# Reading a minibinder interface, swap by swap

The target is maleate cis-trans isomerase from Rhizobium giardinii, possibly a single domain of it: MQAMIQAARPGVSCTTPLTAAIAALDQFEARRIAVLTPYTDQVNQFIASSLEAGGTKVTSFASFKILENELMAKLTPKAIMEAALAMDLHGADALFISCTALRAVDVVEEIERKLGKPVVTAVQALYWHSLRLAGYSRPISGFGKLLAR

The starting design is a 65-residue minibinder: GSRFEKKDDNIYLIRDNGKVIMRFSPDGELTIKKEATPEERLKFMKENEDAISKFFLDYRVVIEN

Structure prediction before any mutation:
């Protein structure tokens, strides 16, 4: 516990799912974004407010509105892709998917191909940002446009 | 190689030489040694997806030297 005080404080790099997502969207210079989440209205309001405070405008917002954490983790990549493709992305520079499962990254490239726009997931962004904070900048294929940059 | 160990509700990724490279705490903190490879980070996140997912937006990642 004491080691975490000094490790988590000055001199260490930190990120969170939303911090990483904002940094990732900034990589694409995405100013207008569509958002897909599994959450309920209260959590979704926090997400939208956080993204807008981070410099983007949320142009559309869709949600699976799931209450239970364990059920959210069971959203399939297929369900996520179908919901993303059903969204109206008119005027959006990118799609942000606030998905807790890393397996959603398995379909990010297909979604990007079908939409013609960058797609950022929360876990993808976190993986990406953790690497950048550690000084890794080499492209990684198979994980969407964000990691391929 | 490396292996996972669970102790006191923490999840550790430990290299064969005994070095702890990554740890996920019961209060939602993912600690990553700076030298952890992209493959080790991905392995951790994929294999412990259920545990990490319980924390959604409330978990944080700390990069240690």
């Amino acid at each position: 516990m004491q080691a975490m005080i000094q490790a988590a404080r000055p001199g260490v790099s930190c990120t969170t799912p939303l911090t990483a997502a904002i940094a990732a969207l900034d990589q694409f210079e995405a100013r207008r974004i569509a958002v897909l989440t599994p959450y309920t209205d209260q959590v979704n309001q926090f997400i939208a407010s956080s993204l807008e405070a981070g410099g983007t405008k949320v142009t559309s917002f869709a949600s699976f509105k799931i209450l239970e954490n364990e059920l959210m983790a069971k959203l399939t990549p297929k369900a996520i892709m179908e919901a993303a493709l059903a969204m109206d992305l008119h005027g959006a520079d990118a799609l942000f998917i606030s998905c807790t499962a890393l397996r959603a990254v398995d379909v990010v490239e297909e979604i990007e191909r079908k939409l013609g726009k960058p797609v950022v997931t929360a876990v993808q962004a976190l993986y990406w940002h953790s690497l950048r904070l550690a000084g890794y900048s080499r492209p990684i294929s198979g994980f969407g446009k964000l990691l391929a940059r | 190689g490396s292996r996972f160990e669970k102790k006191d509700d923490n999840i550790y990724l430990i290299r064969d030489n005994g070095k702890v490279i990554m740890r996920f705490s019961p209060d939602g903190e993912l600690t990553i040694k700076k030298e952890a490879t992209p493959e080790e980070r991905l392995k951790f996140m994929k294999e412990n997806e259920d545990a990490i997912s319980k924390f959604f937006l409330d978990y944080r990642v700390v990069i240690e030297n």

The site includes an exposed target strand (S13 to T15), a helical face (V123 to A134), a stretch around T100 to R103, and a largely nonpolar patch around P17, L18 and I47. The binder lays its helix across the site and pairs its last strand with the target's.

Every structure and binding outcome here comes from computation, not experiment. Each step makes several swaps, always in the binder, and compares the variant with the template, meaning the best design up to that point.

## Step 1: V61L/E64Q

In our computational screen, V61L/E64Q is predicted to weaken binding greatly. In the template, V61 shares backbone hydrogen bonds with target T15 and rests against target L126, while E64 has no lasting partner. The variant cannot be placed reliably. Leucine may fit the paired strand less well than valine, but the swaps are not separated.

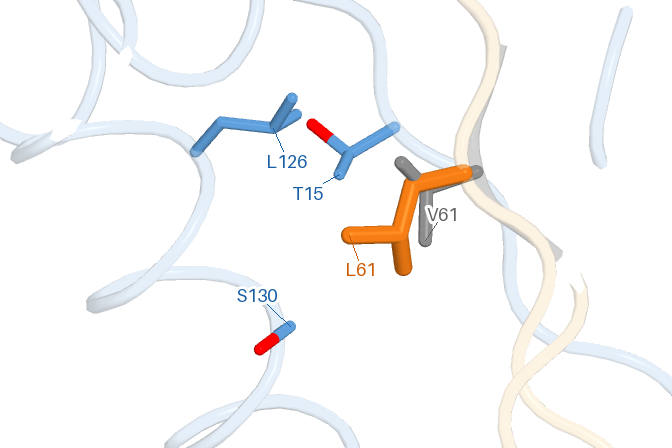
V61L near target T15, L126 and S130, with the old side chain gray, the new one orange and target residues blue. Throughout, dashed lines are the polar contacts of just the one model drawn; the description keeps to bonds found in a majority of the models.

## Step 2: A36F/M45S/E64Y

The A36F/M45S/E64Y variant is expected to lose much of its affinity. A36 and E64 are peripheral, whereas M45 lies against target Y127. No dependable complex emerges, so we can only infer that serine leaves too little nonpolar surface there, or that the added rings are hard to accommodate.

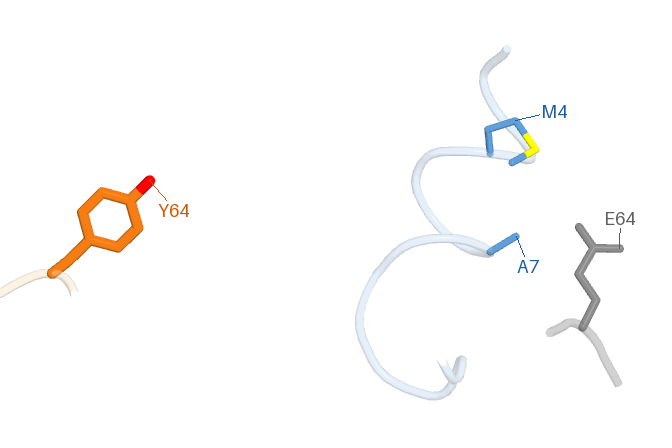
E64Y near target M4 and A7, with the variant laid onto the earlier design's pose.

## Step 3: E29M/T37W/L57V

For E29M/T37W/L57V, the prediction is a large affinity loss. Only L57 has substantial contacts beforehand, reaching from a loop to target L18 and I47. Valine shortens that reach, and tryptophan adds bulk near target Y136. Either could matter, but the variant's placement is too uncertain to tell.

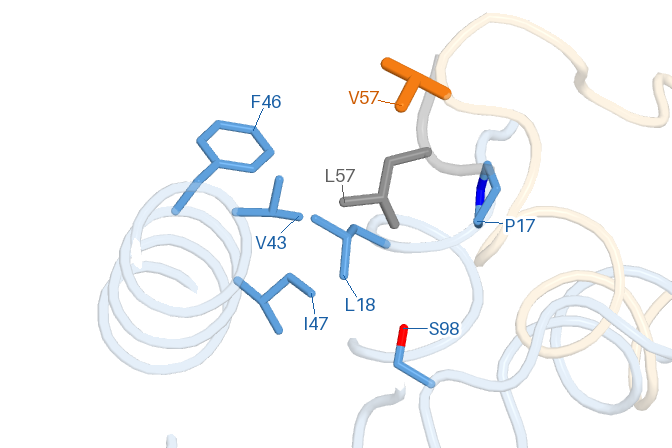
L57V laid onto the earlier design's pose, near target P17, L18, V43, F46, I47 and S98.

## Step 4: E35I/R41T/E49Y

For the E35I/R41T/E49Y variant, predicted affinity falls. Both helix swaps give up hydrogen bonds: R41's to target S130, and E49's to the backbone of target L102. T41 still touches target Y127 and Y49 leans on target L102, while I35 finds no partner. F56 also trades target N69 and M72 for I47. The new contacts apparently do not repay the losses.

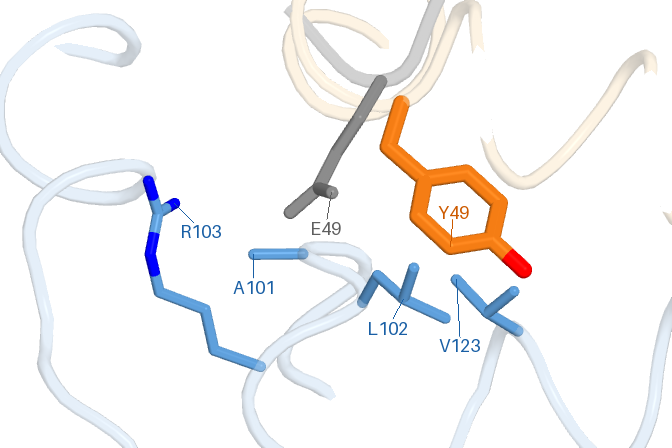
E49Y near target A101, L102, R103 and V123.

## Step 5: K34L/P38L/V61I

Versus the template, K34L/P38L/V61I is predicted to be a much weaker binder. K34 normally touches target A134. P38, early in the helix, nestles among target L131, Y136 and I140, and its backbone hydrogen-bonds to target Y127. The variant has no trustworthy bound arrangement. Larger side chains may crowd position 38 or the paired strand at 61.

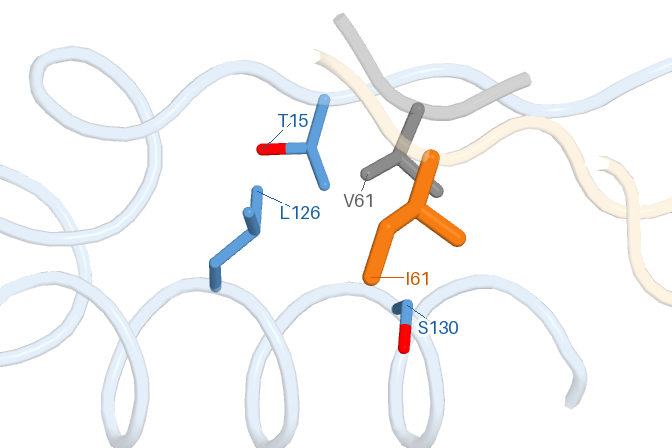
V61I near target T15, L126 and S130.

## Step 6: R41D/L42F/S53Q

In our screen, R41D/L42F/S53Q is predicted to weaken binding sharply. R41 and L42 both flank target Y127, while S53 only grazes target T100 and A101. Aspartate puts a short, charged group beside a ring, and phenylalanine enlarges its neighbour. That could disrupt the fit, though no reliable model shows how.

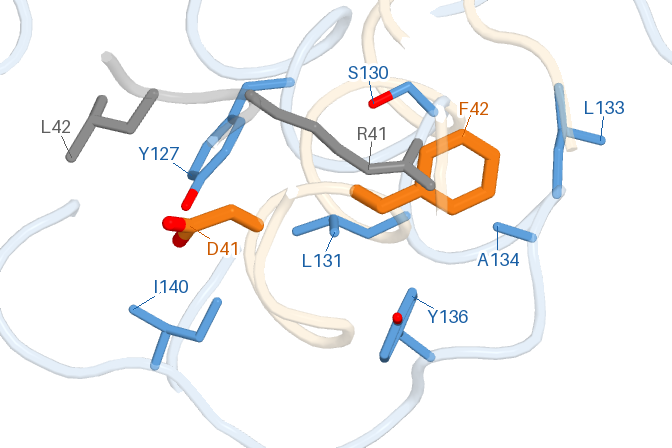
R41D/L42F laid onto the earlier design's pose, near target Y127, S130, L131, L133, A134, Y136 and I140.

## Step 7: M45F/E49V

The M45F/E49V variant is expected to gain affinity. Where M45 reaches only target Y127, F45 also meets target V123 and L126. V49 stays against target A101 but gives up glutamate's hydrogen bond. A broad ring filling a nonpolar surface is the likeliest explanation, although the valine may contribute. Both swaps enter the template.

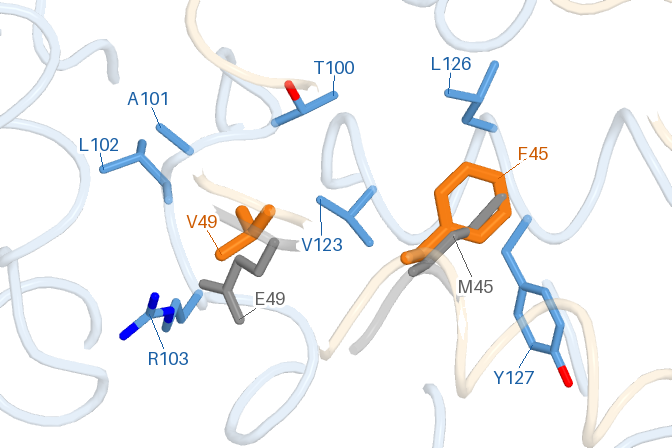
M45F/E49V near target T100, A101, L102, R103, V123, L126 and Y127.

## Step 8: R41V/I63A

With R41V/I63A, the forecast is a large affinity loss. I63 pairs with target S13 and sits against target S130, L133 and A134. A63 holds none of these, and V41 retains only target L131. The binder shifts, pulling V49 off target A101 and L57 off target I47. The side chain at 63 plausibly helps seat the whole strand.

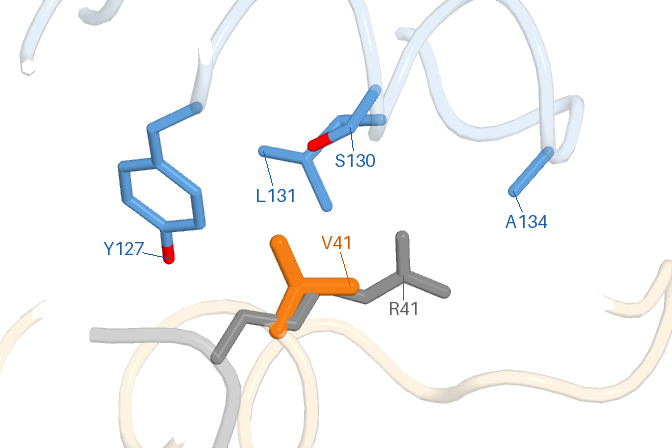
R41V near target Y127, S130, L131 and A134.

## Step 9: L42Q/F45M

For the L42Q/F45M variant, predicted affinity drops steeply. L42 normally touches target Y127 and F143, next to the surface F45 covers. One swap makes that area more polar and the other removes the ring. No convincing complex is found. Since the starting design docks with M45, the glutamine is a reasonable suspect for that.

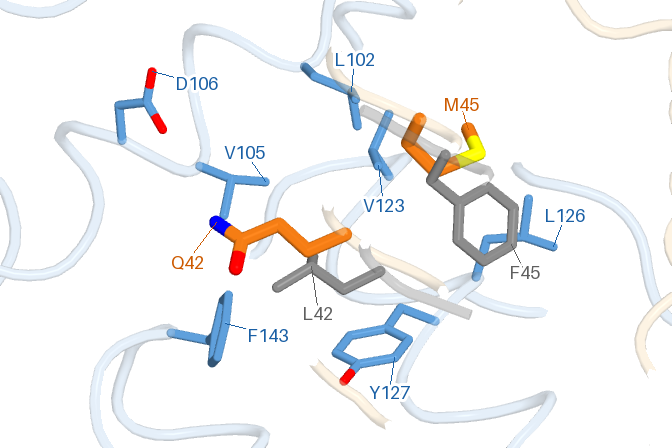
L42Q/F45M near target L102, V105, D106, V123, L126, Y127 and F143.

## Step 10: R41I/L57I/I63V

Against the template, R41I/L57I/I63V is modelled as a far weaker binder. I41 keeps only target Y127, and I57 trades target P17 and I47 for F46. V63 preserves the strand pairing and still touches target L133 and A134, but leaves S130. The interface thins in separate places, so no single swap can be blamed.

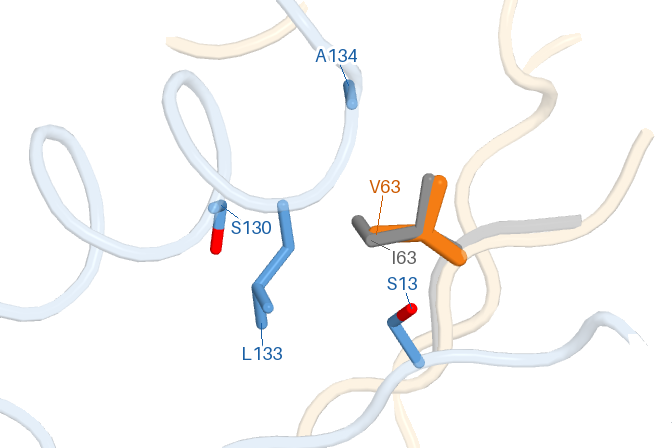
I63V near target S13, S130, L133 and A134.

## Step 11: S53E/V61Y/I63L

In our screen, S53E/V61Y/I63L is predicted to weaken binding severely. Neither Y61 nor L63 keeps hold of the target, so the strand pairing disappears and the binder moves. E53 touches target C99 instead of hydrogen-bonding to target A101. Valine and isoleucine branch close to the backbone and favor strands, which may be part of why replacing both is costly.

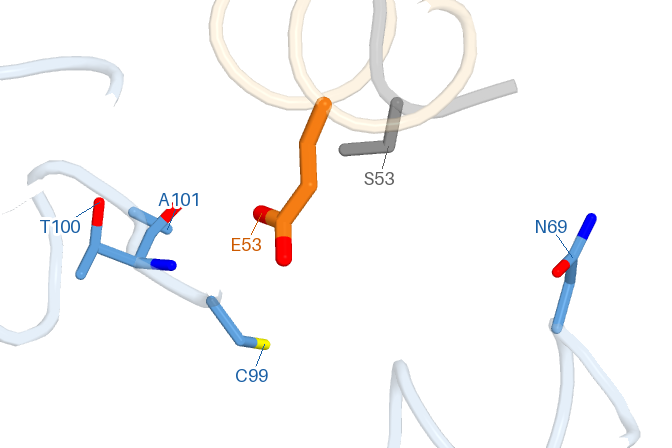
S53E near target N69, C99, T100 and A101.

## Step 12: I21V/I52F/S53Q

The I21V/I52F/S53Q variant is expected to gain affinity. Q53 loses serine's hydrogen bond but spans target A101 and N69. F52 just brushes target T100, and V21 stays off the interface. Glutamine's reach may help, as may changes within the binder, but these modest contacts leave the cause open. S53Q also appeared in step 6, so its companions there look more responsible for that loss. All three swaps are kept.

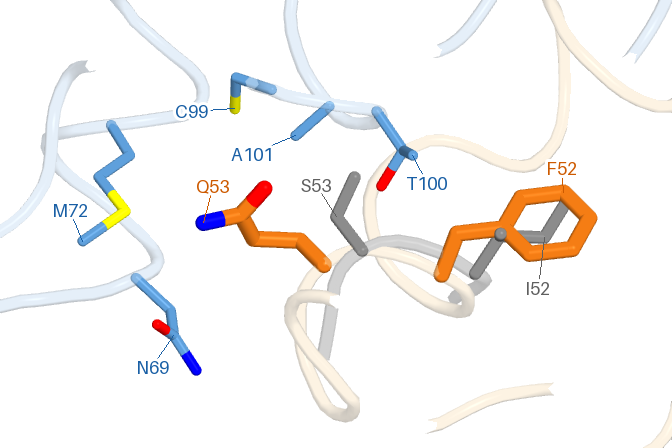
I52F/S53Q near target N69, M72, C99, T100 and A101.

## Step 13: F56G/L57I

For F56G/L57I, the prediction is an affinity gain. Glycine gives up the ring's contacts with target Y39 and N69, leaving only slight ones. Position 57 moves from target P17 and L18 toward Y39 and F46, keeping I47. L57I was part of the loss in step 10, so context seems to matter: glycine may free the loop to seat isoleucine. The pair joins the template.

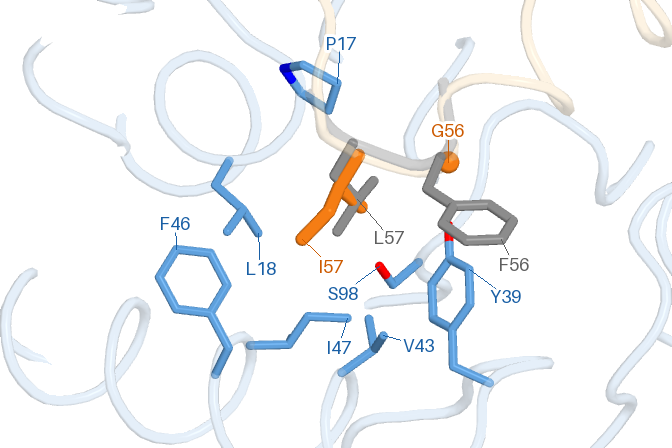
F56G/L57I near target P17, L18, Y39, V43, F46, I47 and S98.

## Step 14: R60K/I63V

For the R60K/I63V variant, predicted affinity stays about level. V63 keeps the pairing with target S13 and the contacts with target S130, L133 and A134. K60 slips off target C14, and Y59 loses a hydrogen bond to target T100. Valine seems adequate at 63, making it an unlikely sole cause of step 10's loss. The template is unchanged.

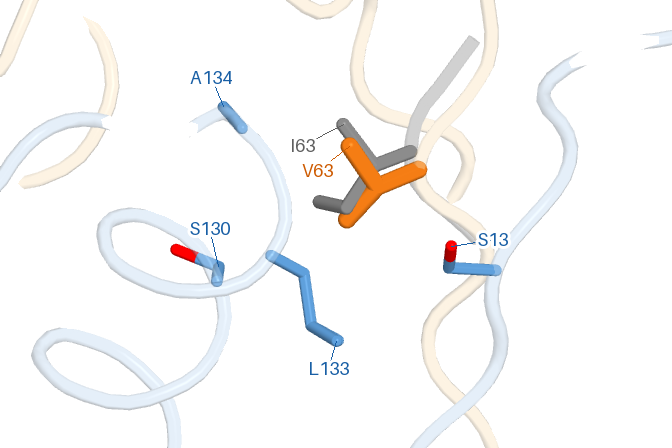
I63V beside target S13, S130, L133 and A134.

## Step 15: R41F/I57V/E64V

Versus the template, R41F/I57V/E64V is predicted to be the weaker binder. F41 covers target Y127, S130 and L131 without arginine's hydrogen bonds. V57 keeps isoleucine's partners and adds target L18, while position 64 remains marginal. Elsewhere, K46 loses a salt bridge to target D106 and Q53 leaves target N69. These scattered changes offer no clear cause.

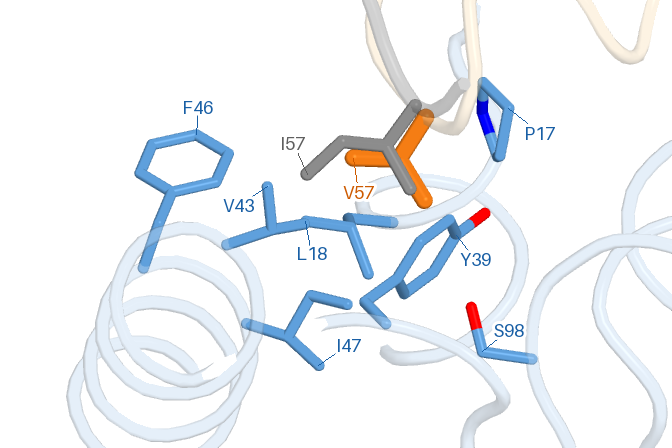
I57V near target P17, L18, Y39, V43, F46, I47 and S98.

## Step 16: P38Q/K46E

In our screen, P38Q/K46E is predicted to weaken binding considerably. Q38 keeps its backbone hydrogen bond to target Y127 but no longer lies against that ring or target Y136. E46 replaces the salt bridge to target D106 with a like charge and makes only faint contact. Poorer packing and charge repulsion could both contribute.

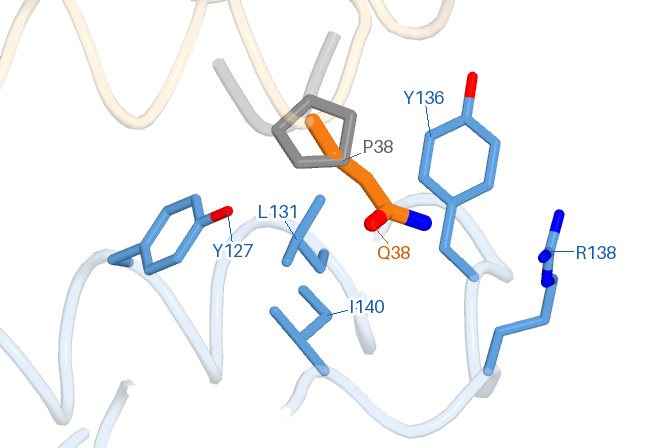
P38Q near target Y127, L131, Y136, R138 and I140.

## Step 17: R41I/V49Q/Y59L

The R41I/V49Q/Y59L variant is expected to gain affinity. Q49 extends from target A101 across L102 and R103, hydrogen-bonding to both the backbone and side chain of R103. Binder L42, F45 and K46 also settle against target L102. I41 keeps only target Y127, and L59 keeps target P17 and T100 without tyrosine's hydrogen bond.

The closer fit around target L102 and R103 probably outweighs those losses, though no swap is isolated. Neither R41's hydrogen bonds nor K46's salt bridge, also lost here, appears essential. All three swaps carry forward.

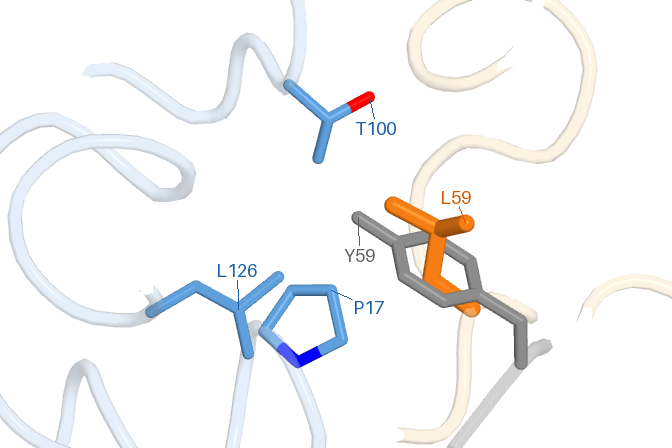
Y59L near target P17, T100 and L126.

## Step 18: Q49R/K54H

With Q49R/K54H, the forecast is an affinity loss. R49 keeps target L102 but loses the hydrogen bonds to target R103. Binder D50's salt bridge to that arginine also goes, and L42 and F45 leave target L102. H54 gains a backbone hydrogen bond to target N69, evidently too little compensation. Placing one arginine beside another plausibly unsettles this region.

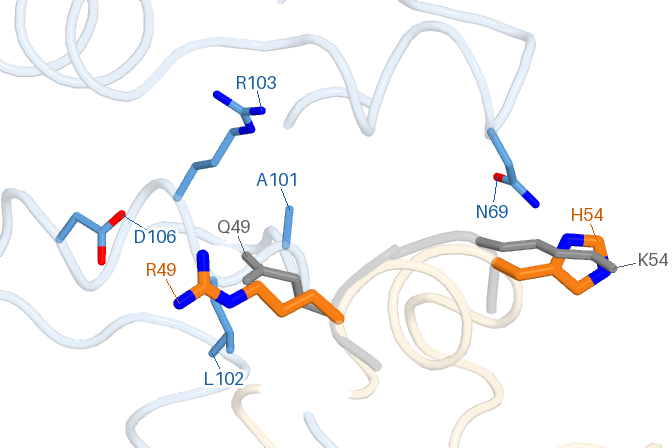
Q49R/K54H near target N69, A101, L102, R103 and D106.

## The resulting design

The best design overall is the one from step 17: GSRFEKKDDNIYLIRDNGKVVMRFSPDGELTIKKEATPEEILKFFKENQDAFQKFGIDLRVVIEN

It differs from the start by I21V/R41I/M45F/E49Q/I52F/S53Q/F56G/L57I/Y59L. Its interface is modelled with confidence, and it is predicted to bind far more strongly than the starting design.

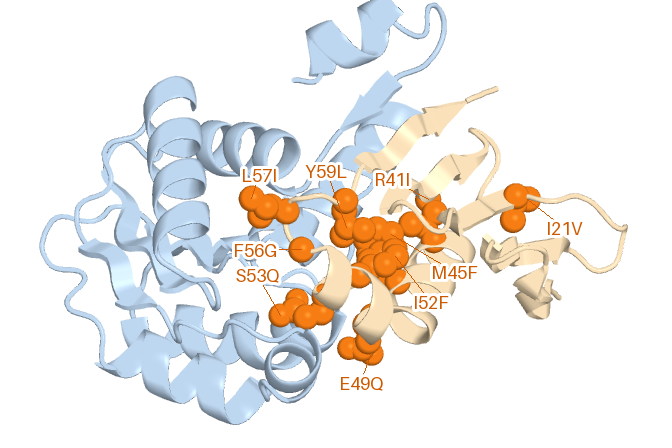
The whole final complex, with the target pale blue, the binder pale orange and side chains that differ from the start as orange spheres.

## What this target wants

The predictions favor a binder strand paired with target S13 and T15, carrying valine at 61 and isoleucine or valine at 63. Every variant with a larger residue at 61, or with alanine or leucine at 63, is predicted to bind far more weakly.

On the binder helix, they favor nonpolar side chains around target Y127: proline at 38, leucine at 42 and phenylalanine at 45, whose ring also covers target L102, V123 and L126. Position 41 can work as arginine or isoleucine, depending on its companions.

Farther along, they favor neutral hydrogen-bonding groups. Binder Q49 engages target R103 alongside D50's salt bridge, and Q53 ends up bonding to target T100 and A101. In the following loop, G56 with I57 suits the patch formed by target L18, Y39, V43, F46 and I47, with L59 against target P17.

The predictions argue against disturbing the strand pairing, replacing P38, putting small or polar residues at 42 or 45, or placing like charges beside target R103 or D106. Because every step combines swaps, these preferences are inferences from groups of changes.